The starting design is a nanobody that sits on a bacterial DUF1488 domain-containing protein, using its CDR loops and part of its framework.

Target: MALNFPNPSRSFDAARNGVRFTGHDGLFEVSFLVEAAALAKSESGRPDDPGMDTLDADERREAGALSAFDRQRRSVQDVAREAYSNARHASYVLVSSDFR

Starting binder: QVQLQESGGGLVQAGGSLRLSCAASGRIRRIDWMGWYRQAPGKEREFVATIYGSGITEYADSVKGRFTISRDNAKNTVYLQMNSLKPEDTAVYYCAAQELSGSRVTGGLLENDYWGQGTQVTVSS

Predicted complex (target, then binder):
């Protein structure tokens, strides 16, 4: 069975400092969190998105992490598939070392 | 609070086009994304298209190349241009949006999605 991502929804988890998203293995929903540090790994030196200066600090952190996720979505999904294929769990945390 | 109002639905022949609009009011700068879902009779609601605050767009595979989502920040409005319509596109189309959470931690799942009332799109063969 293949892990798919038909709904691109995602949310920021401020307590874990990461982005949550879901995949589907048939009818089964599989939960993922990718740490912001893992997303930041390839974002060094990137200029802020337009409109960031209108947000407070917490909102900027969230928007920055979500934007990084949106840019790297395909890569994150590939890492998620690899993690799922290695071991079956109901939820996963993807950390910096899971990315090449 | 954000309120969403859809318009632009209707009846169209296969191969035709429609442009849906979703006008938002309230704190637009706090919206993370705005987008469209649809629900056909007897089917689950499915994702169609979204545009993020960054300007990045995502589309369902079934509409890619035929539908285009865009945003007019001056009007706080998101559009869905639907071209090459097929009978399979017949559904109620819902505008949806999600708010940034910022420093307001709610614990657990975030339930800050906003939905419009829906607009019917019917594509005749």
């Amino acid at each position: 069975m293949a892990l798919n991502f038909p709904n691109p929804s995602r949310s920021f988890d401020a307590a874990r400092n990461g982005v949550r998203f879901t995949g589907h293995d048939g009818l089964f929903e599989v939960s993922f969190l990718v740490e912001a540090a893992a997303l930041a790994k390839s974002e060094s030196g990137r200029p802020d998105d337009p409109g960031m200066d209108t947000l407070d600090a917490d909102e900027r952190r969230e928007a920055g992490a979500l934007s990084a996720f949106d840019r790297q979505r395909r890569s994150v999904q590939d890492v998620a598939r690899e993690a799922y294929s290695n071991a079956r769990h109901a939820s996963y945390v993807l950390v910096s070392s899971d990315f090449r | 609070q954000v309120q969403l109002q859809e318009s632009g639905g209707g009846l169209v022949q296969a191969g035709g086009s429609l442009r849906l609009s979703c006008a938002a009011s309230g704190r637009i700068r706090r919206i993370d994304w705005m987008g469209w879902y649809r629900q056909a009779p007897g089917k689950e609601r499915e994702f169609v298209a979204t545009i993020y605050g960054s300007g990045i767009t995502e589309y369902a595979d079934s509409v890619k190349g035929r539908f285009t989502i865009s945003r007019d920040n001056a009007k706080n409005t998101v559009y869905l241009q639907m071209n090459s319509l097929k009978p399979e596109d017949t559904a109620v189309y819902y505008c949806a949006a999600q708010e940034l959470s910022g420093s307001r931690v709610t614990g657990g799942l975030l339930e800050n999605d906003y939905w419009g009332q829906g607009t019917q799109v019917t594509v005749s063969s």

Residues are numbered sequentially along each chain, not by an antibody scheme. The binder's D32, Y37 and F47 meet the target loop from N7 to R10. CDR2 lies against the target helix around D70 and R73, while CDR3 reaches target L55 and E62. All structures and effects on binding here are a model's informed guesses, not measurements.

## Position 100

In CDR3, L100 rests against target L55 and E62. Where does L100Y stand relative to the incumbent, our starting design?

Far behind in predicted binding, with no reliable placement on the target. The larger, rigid ring may not fit where leucine does.

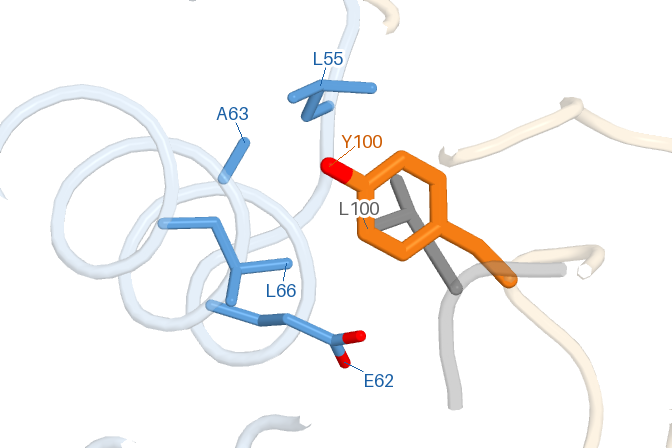
L100Y is shown near target L55, E62, A63 and L66, with the old side chain gray, the new one orange and target residues blue. Only one of the repeated predictions is pictured each time, with dashes for its possible hydrogen bonds; a bond that most other predictions lack is treated as absent in the text.

## Position 58

In CDR2, E58 touches target P8 and forms salt bridges with R73 and R74. Does E58F leave binding increased, decreased or unchanged?

Sharply decreased, the model predicts, and the pose becomes uncertain. Phenylalanine cannot form those salt bridges, a likely cause.

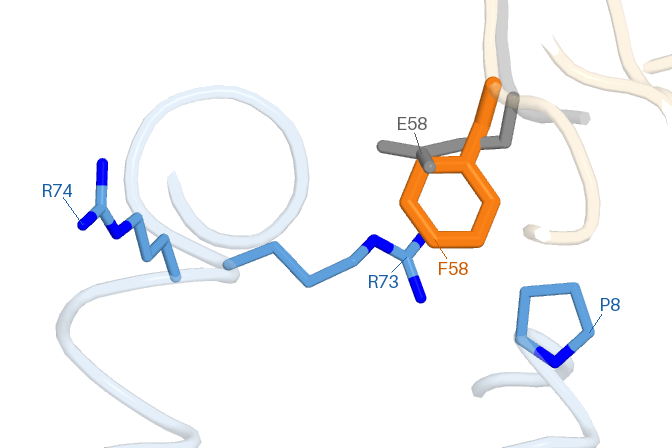
E58F is shown with target P8, R73 and R74.

## Position 53

The binder's G53, also in CDR2, makes no lasting contact. Should we worry that G53F might wreck binding?

No, it is predicted to enhance it greatly. The ring lies against target G51, M52 and L55, apparently covering loop surface that glycine cannot reach. This variant becomes the incumbent.

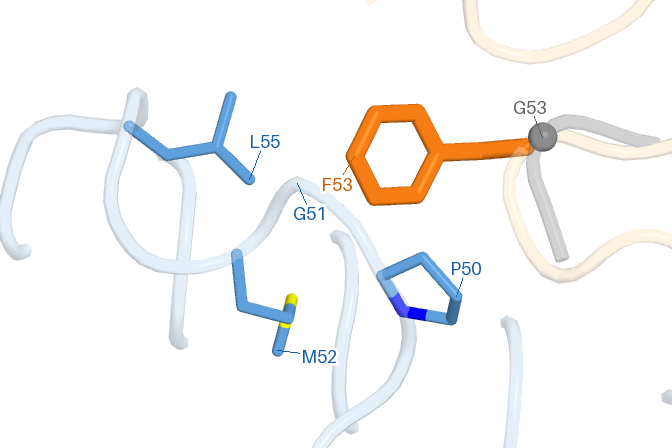
G53F is shown with target P50, G51, M52 and L55.

## Position 30

In CDR1, R30 hydrogen-bonds to the backbone of target T54 and leans on L55. If we ordered R30D, should we expect a better or worse binder?

Much worse; predicted binding drops and no dependable pose emerges. Aspartate's side chain cannot donate that hydrogen bond, and nearby target E59 may repel it.

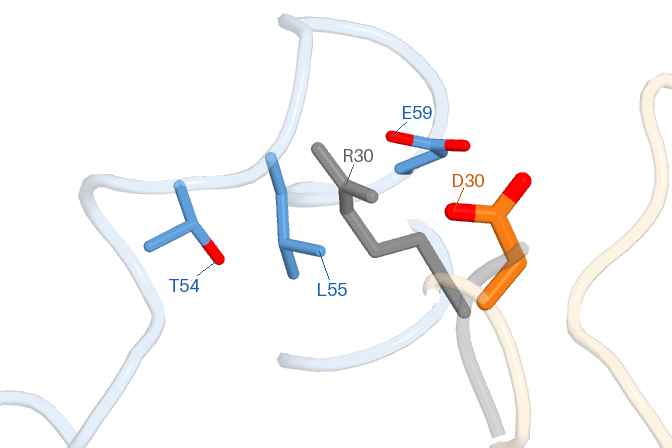
R30D is laid onto the earlier pose, beside target T54, L55 and E59.

## Aspartate at 58

The incumbent's E58 touches target P8 and pairs with R73. Does binding get better or worse with E58D?

Worse, the prediction says. The salt bridge survives, but the packing against P8 and R73 goes, as does binder Y52's hydrogen bond to the P8 backbone. Length seems to matter alongside charge.

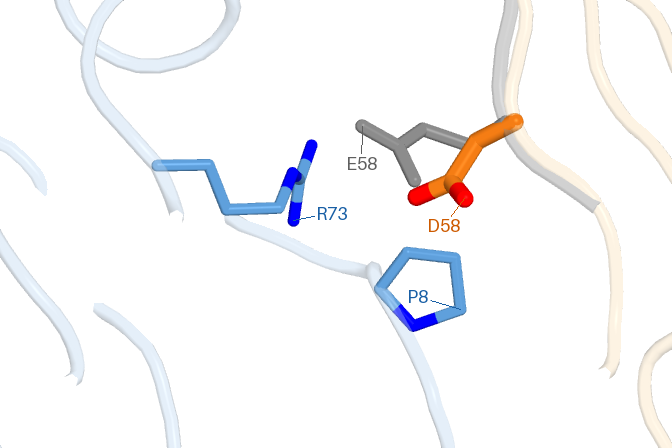
E58D is shown with target P8 and R73.

## Tyrosine at 58

E58Y puts a ring in place of that same glutamate beside target P8 and R73. Where does it stand against the incumbent?

Far behind, as modelled. Tyrosine touches both residues but forms no salt bridge. The binder's Y37 and Y52 lose their hydrogen bonds to target N7 and P8, and its S103 leaves target D58. Packing apparently cannot replace the charge.

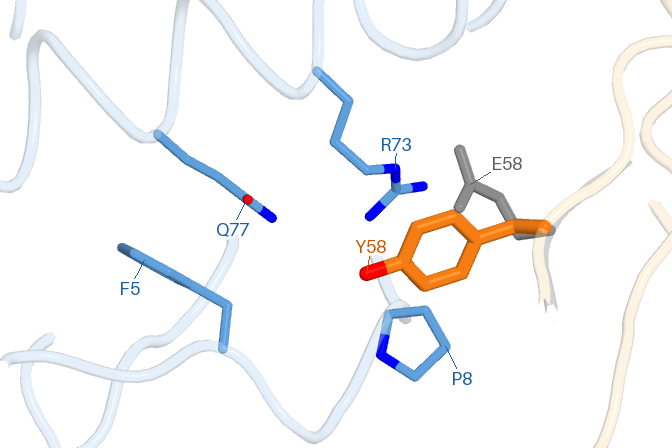
E58Y is shown with target F5, P8, R73 and Q77.

## Arginine at 53

The binder's F53 covers target G51, M52 and L55. How would you classify binding after F53R: increased, decreased or unchanged?

Increased, by prediction, and this variant becomes the incumbent. Arginine keeps only the L55 contact, so contacts alone do not explain the gain. Its charge may suit this acidic region, although it forms no salt bridge.

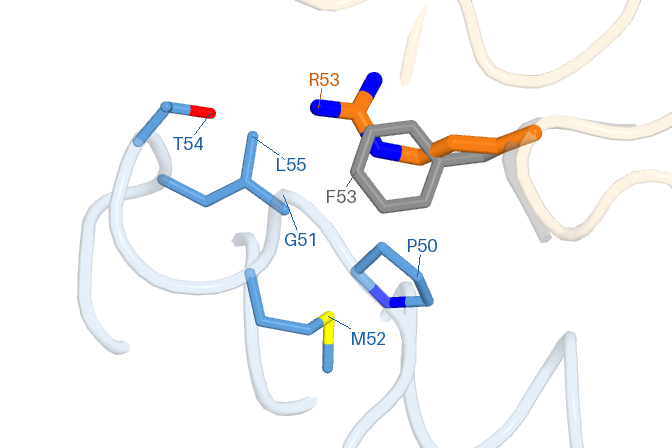
F53R is shown with target P50, G51, M52, T54 and L55.

## Position 33

In CDR1, W33 only grazes target R10. Is there reason to fear W33V?

Yes, binding is predicted to worsen. Valine grazes R10 too, leaving the loss unexplained by contacts. Perhaps tryptophan's bulk supports the binder's own loops.

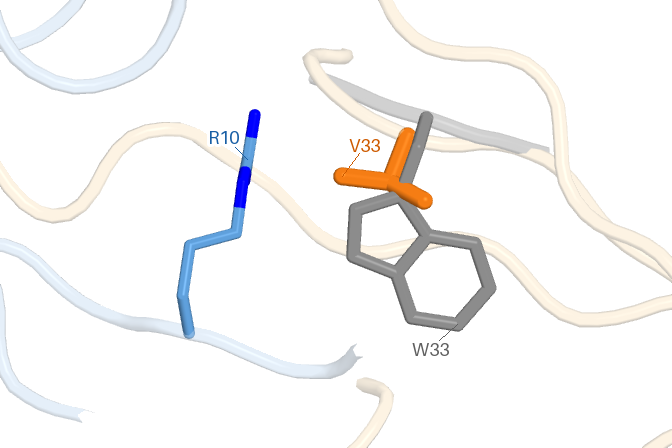
W33V is shown with target R10.

## Tyrosine at 53

The incumbent's R53 lies against target L55. Would ordering R53Y get us a better or worse binder?

Worse; computed binding drops. Tyrosine hydrogen-bonds to the backbone of target P50, G51 and M52, but gives up the L55 contact and the positive charge. Such bonds compete with water and may not repay those losses.

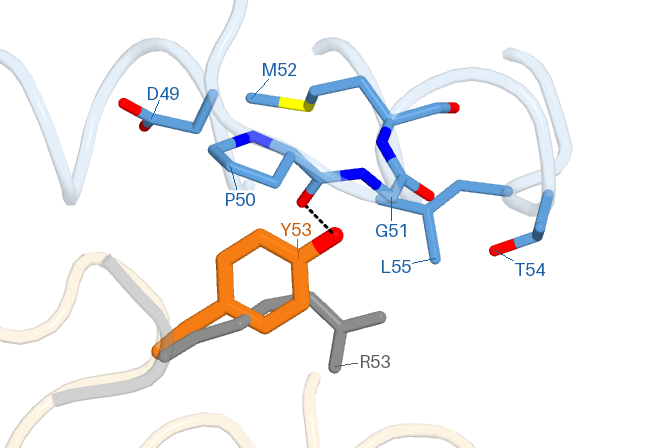
R53Y is shown with target D49, P50, G51, M52, T54 and L55.

## Position 110

In CDR3, L110 has no persistent partner on the target. Can you tell whether binding weakens or strengthens with the L110G variant?

Most likely neither, according to the model. Glycine finds no partner either, suggesting that this side chain contributes little. The incumbent keeps leucine.

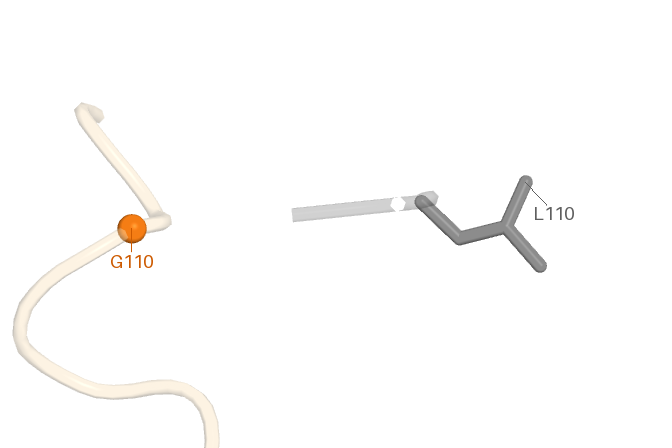
L110G is shown with the old binder laid onto the new pose.

## Position 56

In CDR2, I56 rests on target D70 and R71. Where does I56S place relative to the incumbent?

Behind it in predicted binding. Serine keeps D70 but loses R71, while binder Y52 and S54 gain packing against target R73 and S67, respectively. Charged residues have carbon stretches too, which isoleucine probably covers better.

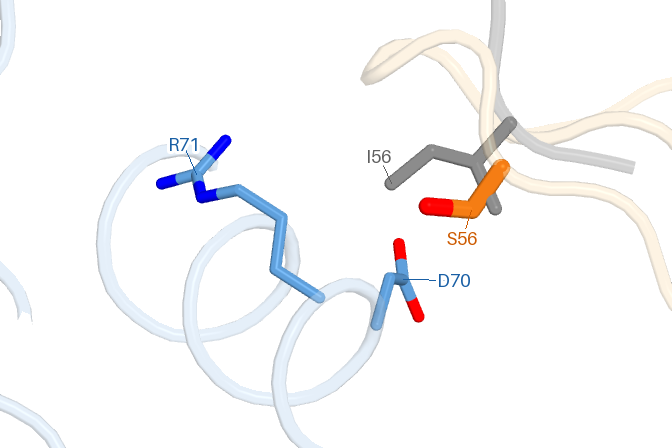
I56S is shown with target D70 and R71.

## Position 106

In CDR3, T106 does not consistently touch the target. With T106S, is binding increased, decreased or unchanged?

Essentially unchanged in the prediction. Serine also makes no regular contact, so the missing methyl group seems unimportant. The incumbent stays.

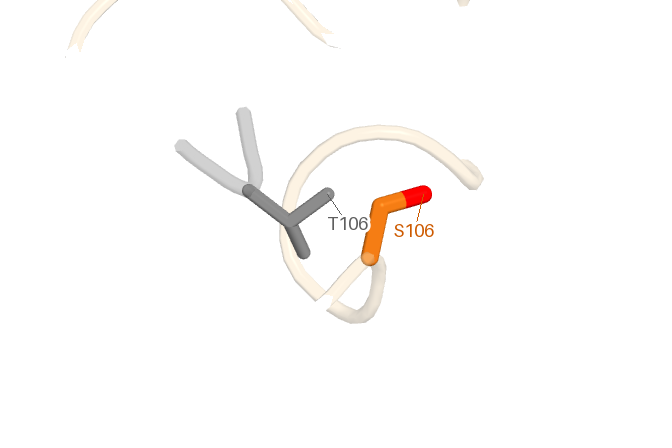
T106S is shown with the old binder laid onto the new pose.

## Position 113

D113, late in CDR3, likewise has no stable target contact. Should we worry about D113A?

No, binding is expected to improve, and the substitution joins the incumbent. Alanine makes no lasting contact itself, but binder L109 now settles against target S9, R10 and S11. Removing the aspartate may let CDR3 lie differently.

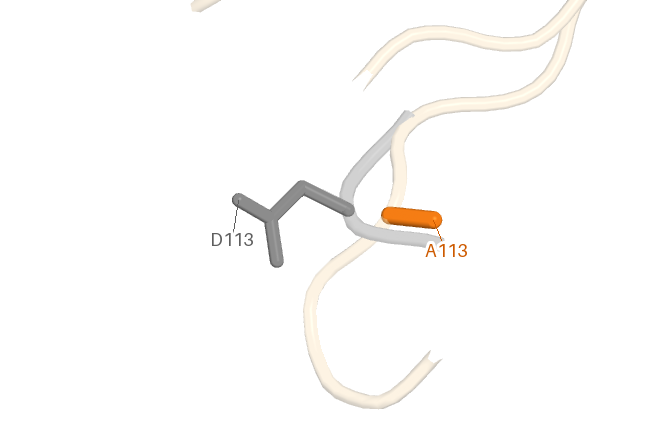
D113A is shown with no target residue close enough to draw.

## Tyrosine at 58 in a new setting

With R53 and A113 in the binder, E58 still touches target P8 and pairs with R73. Would E58Y now bind better or worse than the incumbent?

Far worse; modelled binding drops again. Tyrosine keeps the packing without the salt bridge, and binder Y37 loses its hydrogen bond to target N7. The preference for an acid appears to hold in both backgrounds.

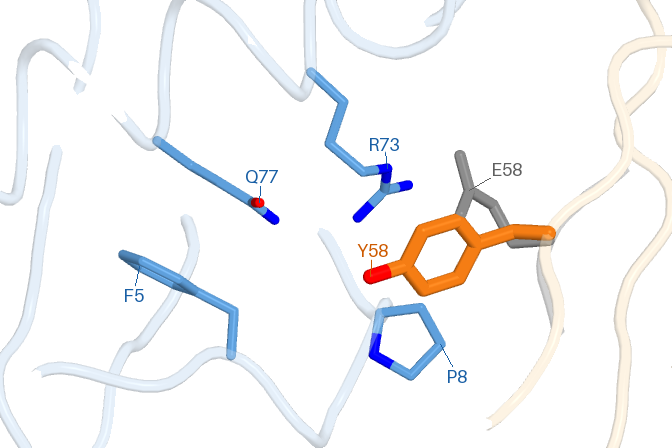
E58Y is shown with target F5, P8, R73 and Q77.

## Lysine at 30

In this incumbent, R30 lies against target E59 and forms a salt bridge with it. Does binding get worse or better with R30K?

Most likely neither, by prediction. Lysine makes the same contacts, suggesting that either long, positive side chain serves. The incumbent retains arginine.

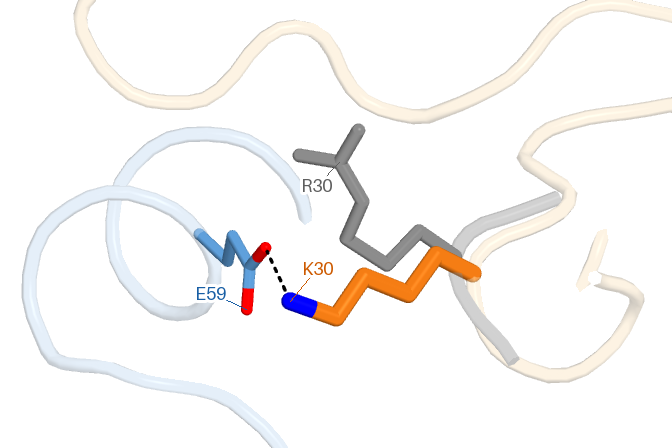
R30K is shown with target E59.

## Valine at 53

R53V replaces the binder arginine that rests on target L55. Where does this variant stand?

Behind the incumbent in computed binding. Valine has no lasting hold on the target, although binder R30 now touches L55. Despite being hydrophobic, valine is probably too short, and it also lacks arginine's charge.

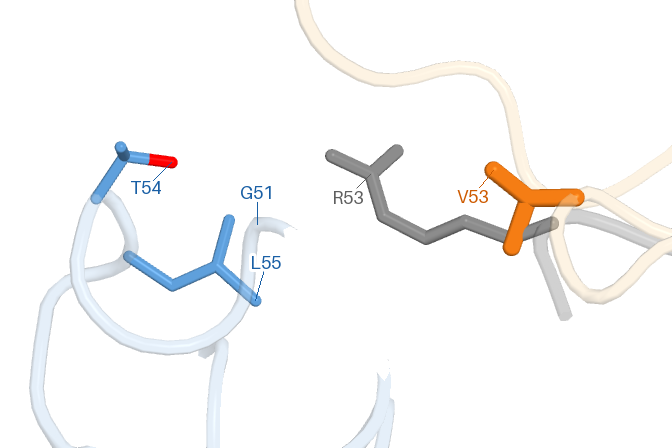
R53V is shown with target G51, T54 and L55.

## What the target wants

The best design overall carries G53R/D113A. It has a confidently modelled interface and is predicted to bind far better than the start.

Final binder: QVQLQESGGGLVQAGGSLRLSCAASGRIRRIDWMGWYRQAPGKEREFVATIYRSGITEYADSVKGRFTISRDNAKNTVYLQMNSLKPEDTAVYYCAAQELSGSRVTGGLLENAYWGQGTQVTVSS

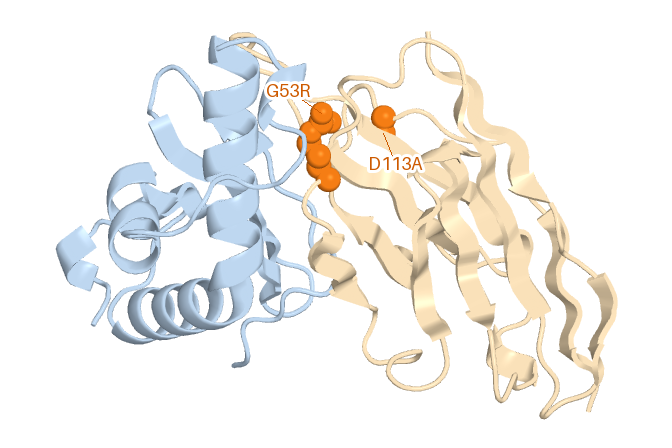
The final complex is shown with the target pale blue, the binder pale orange and the G53R/D113A side chains as orange spheres.

In the binder's CDR2, the predictions favor glutamate at 58, with the charge to pair with target R73 and the length to reach P8. They favor isoleucine over serine at 56, against target D70 and R71, and a side chain at 53 long enough to reach target L55, with arginine the best of those tried.

In CDR1, they favor arginine or lysine at 30, facing target E59, and tryptophan over valine at 33. In CDR3, they favor leucine at 100, against target L55 and E62, and alanine at 113, which seems to help binder L109 meet the target around R10. Positions 106 and 110 tolerate the smaller residues tried.

The binder's R29, D32, Y37, F47, Y52 and S101 to S103 also carry the modelled interface, though no variant tests them directly. Above all, the predictions argue against an aromatic ring at 58, an acid at 30 and tyrosine at 100.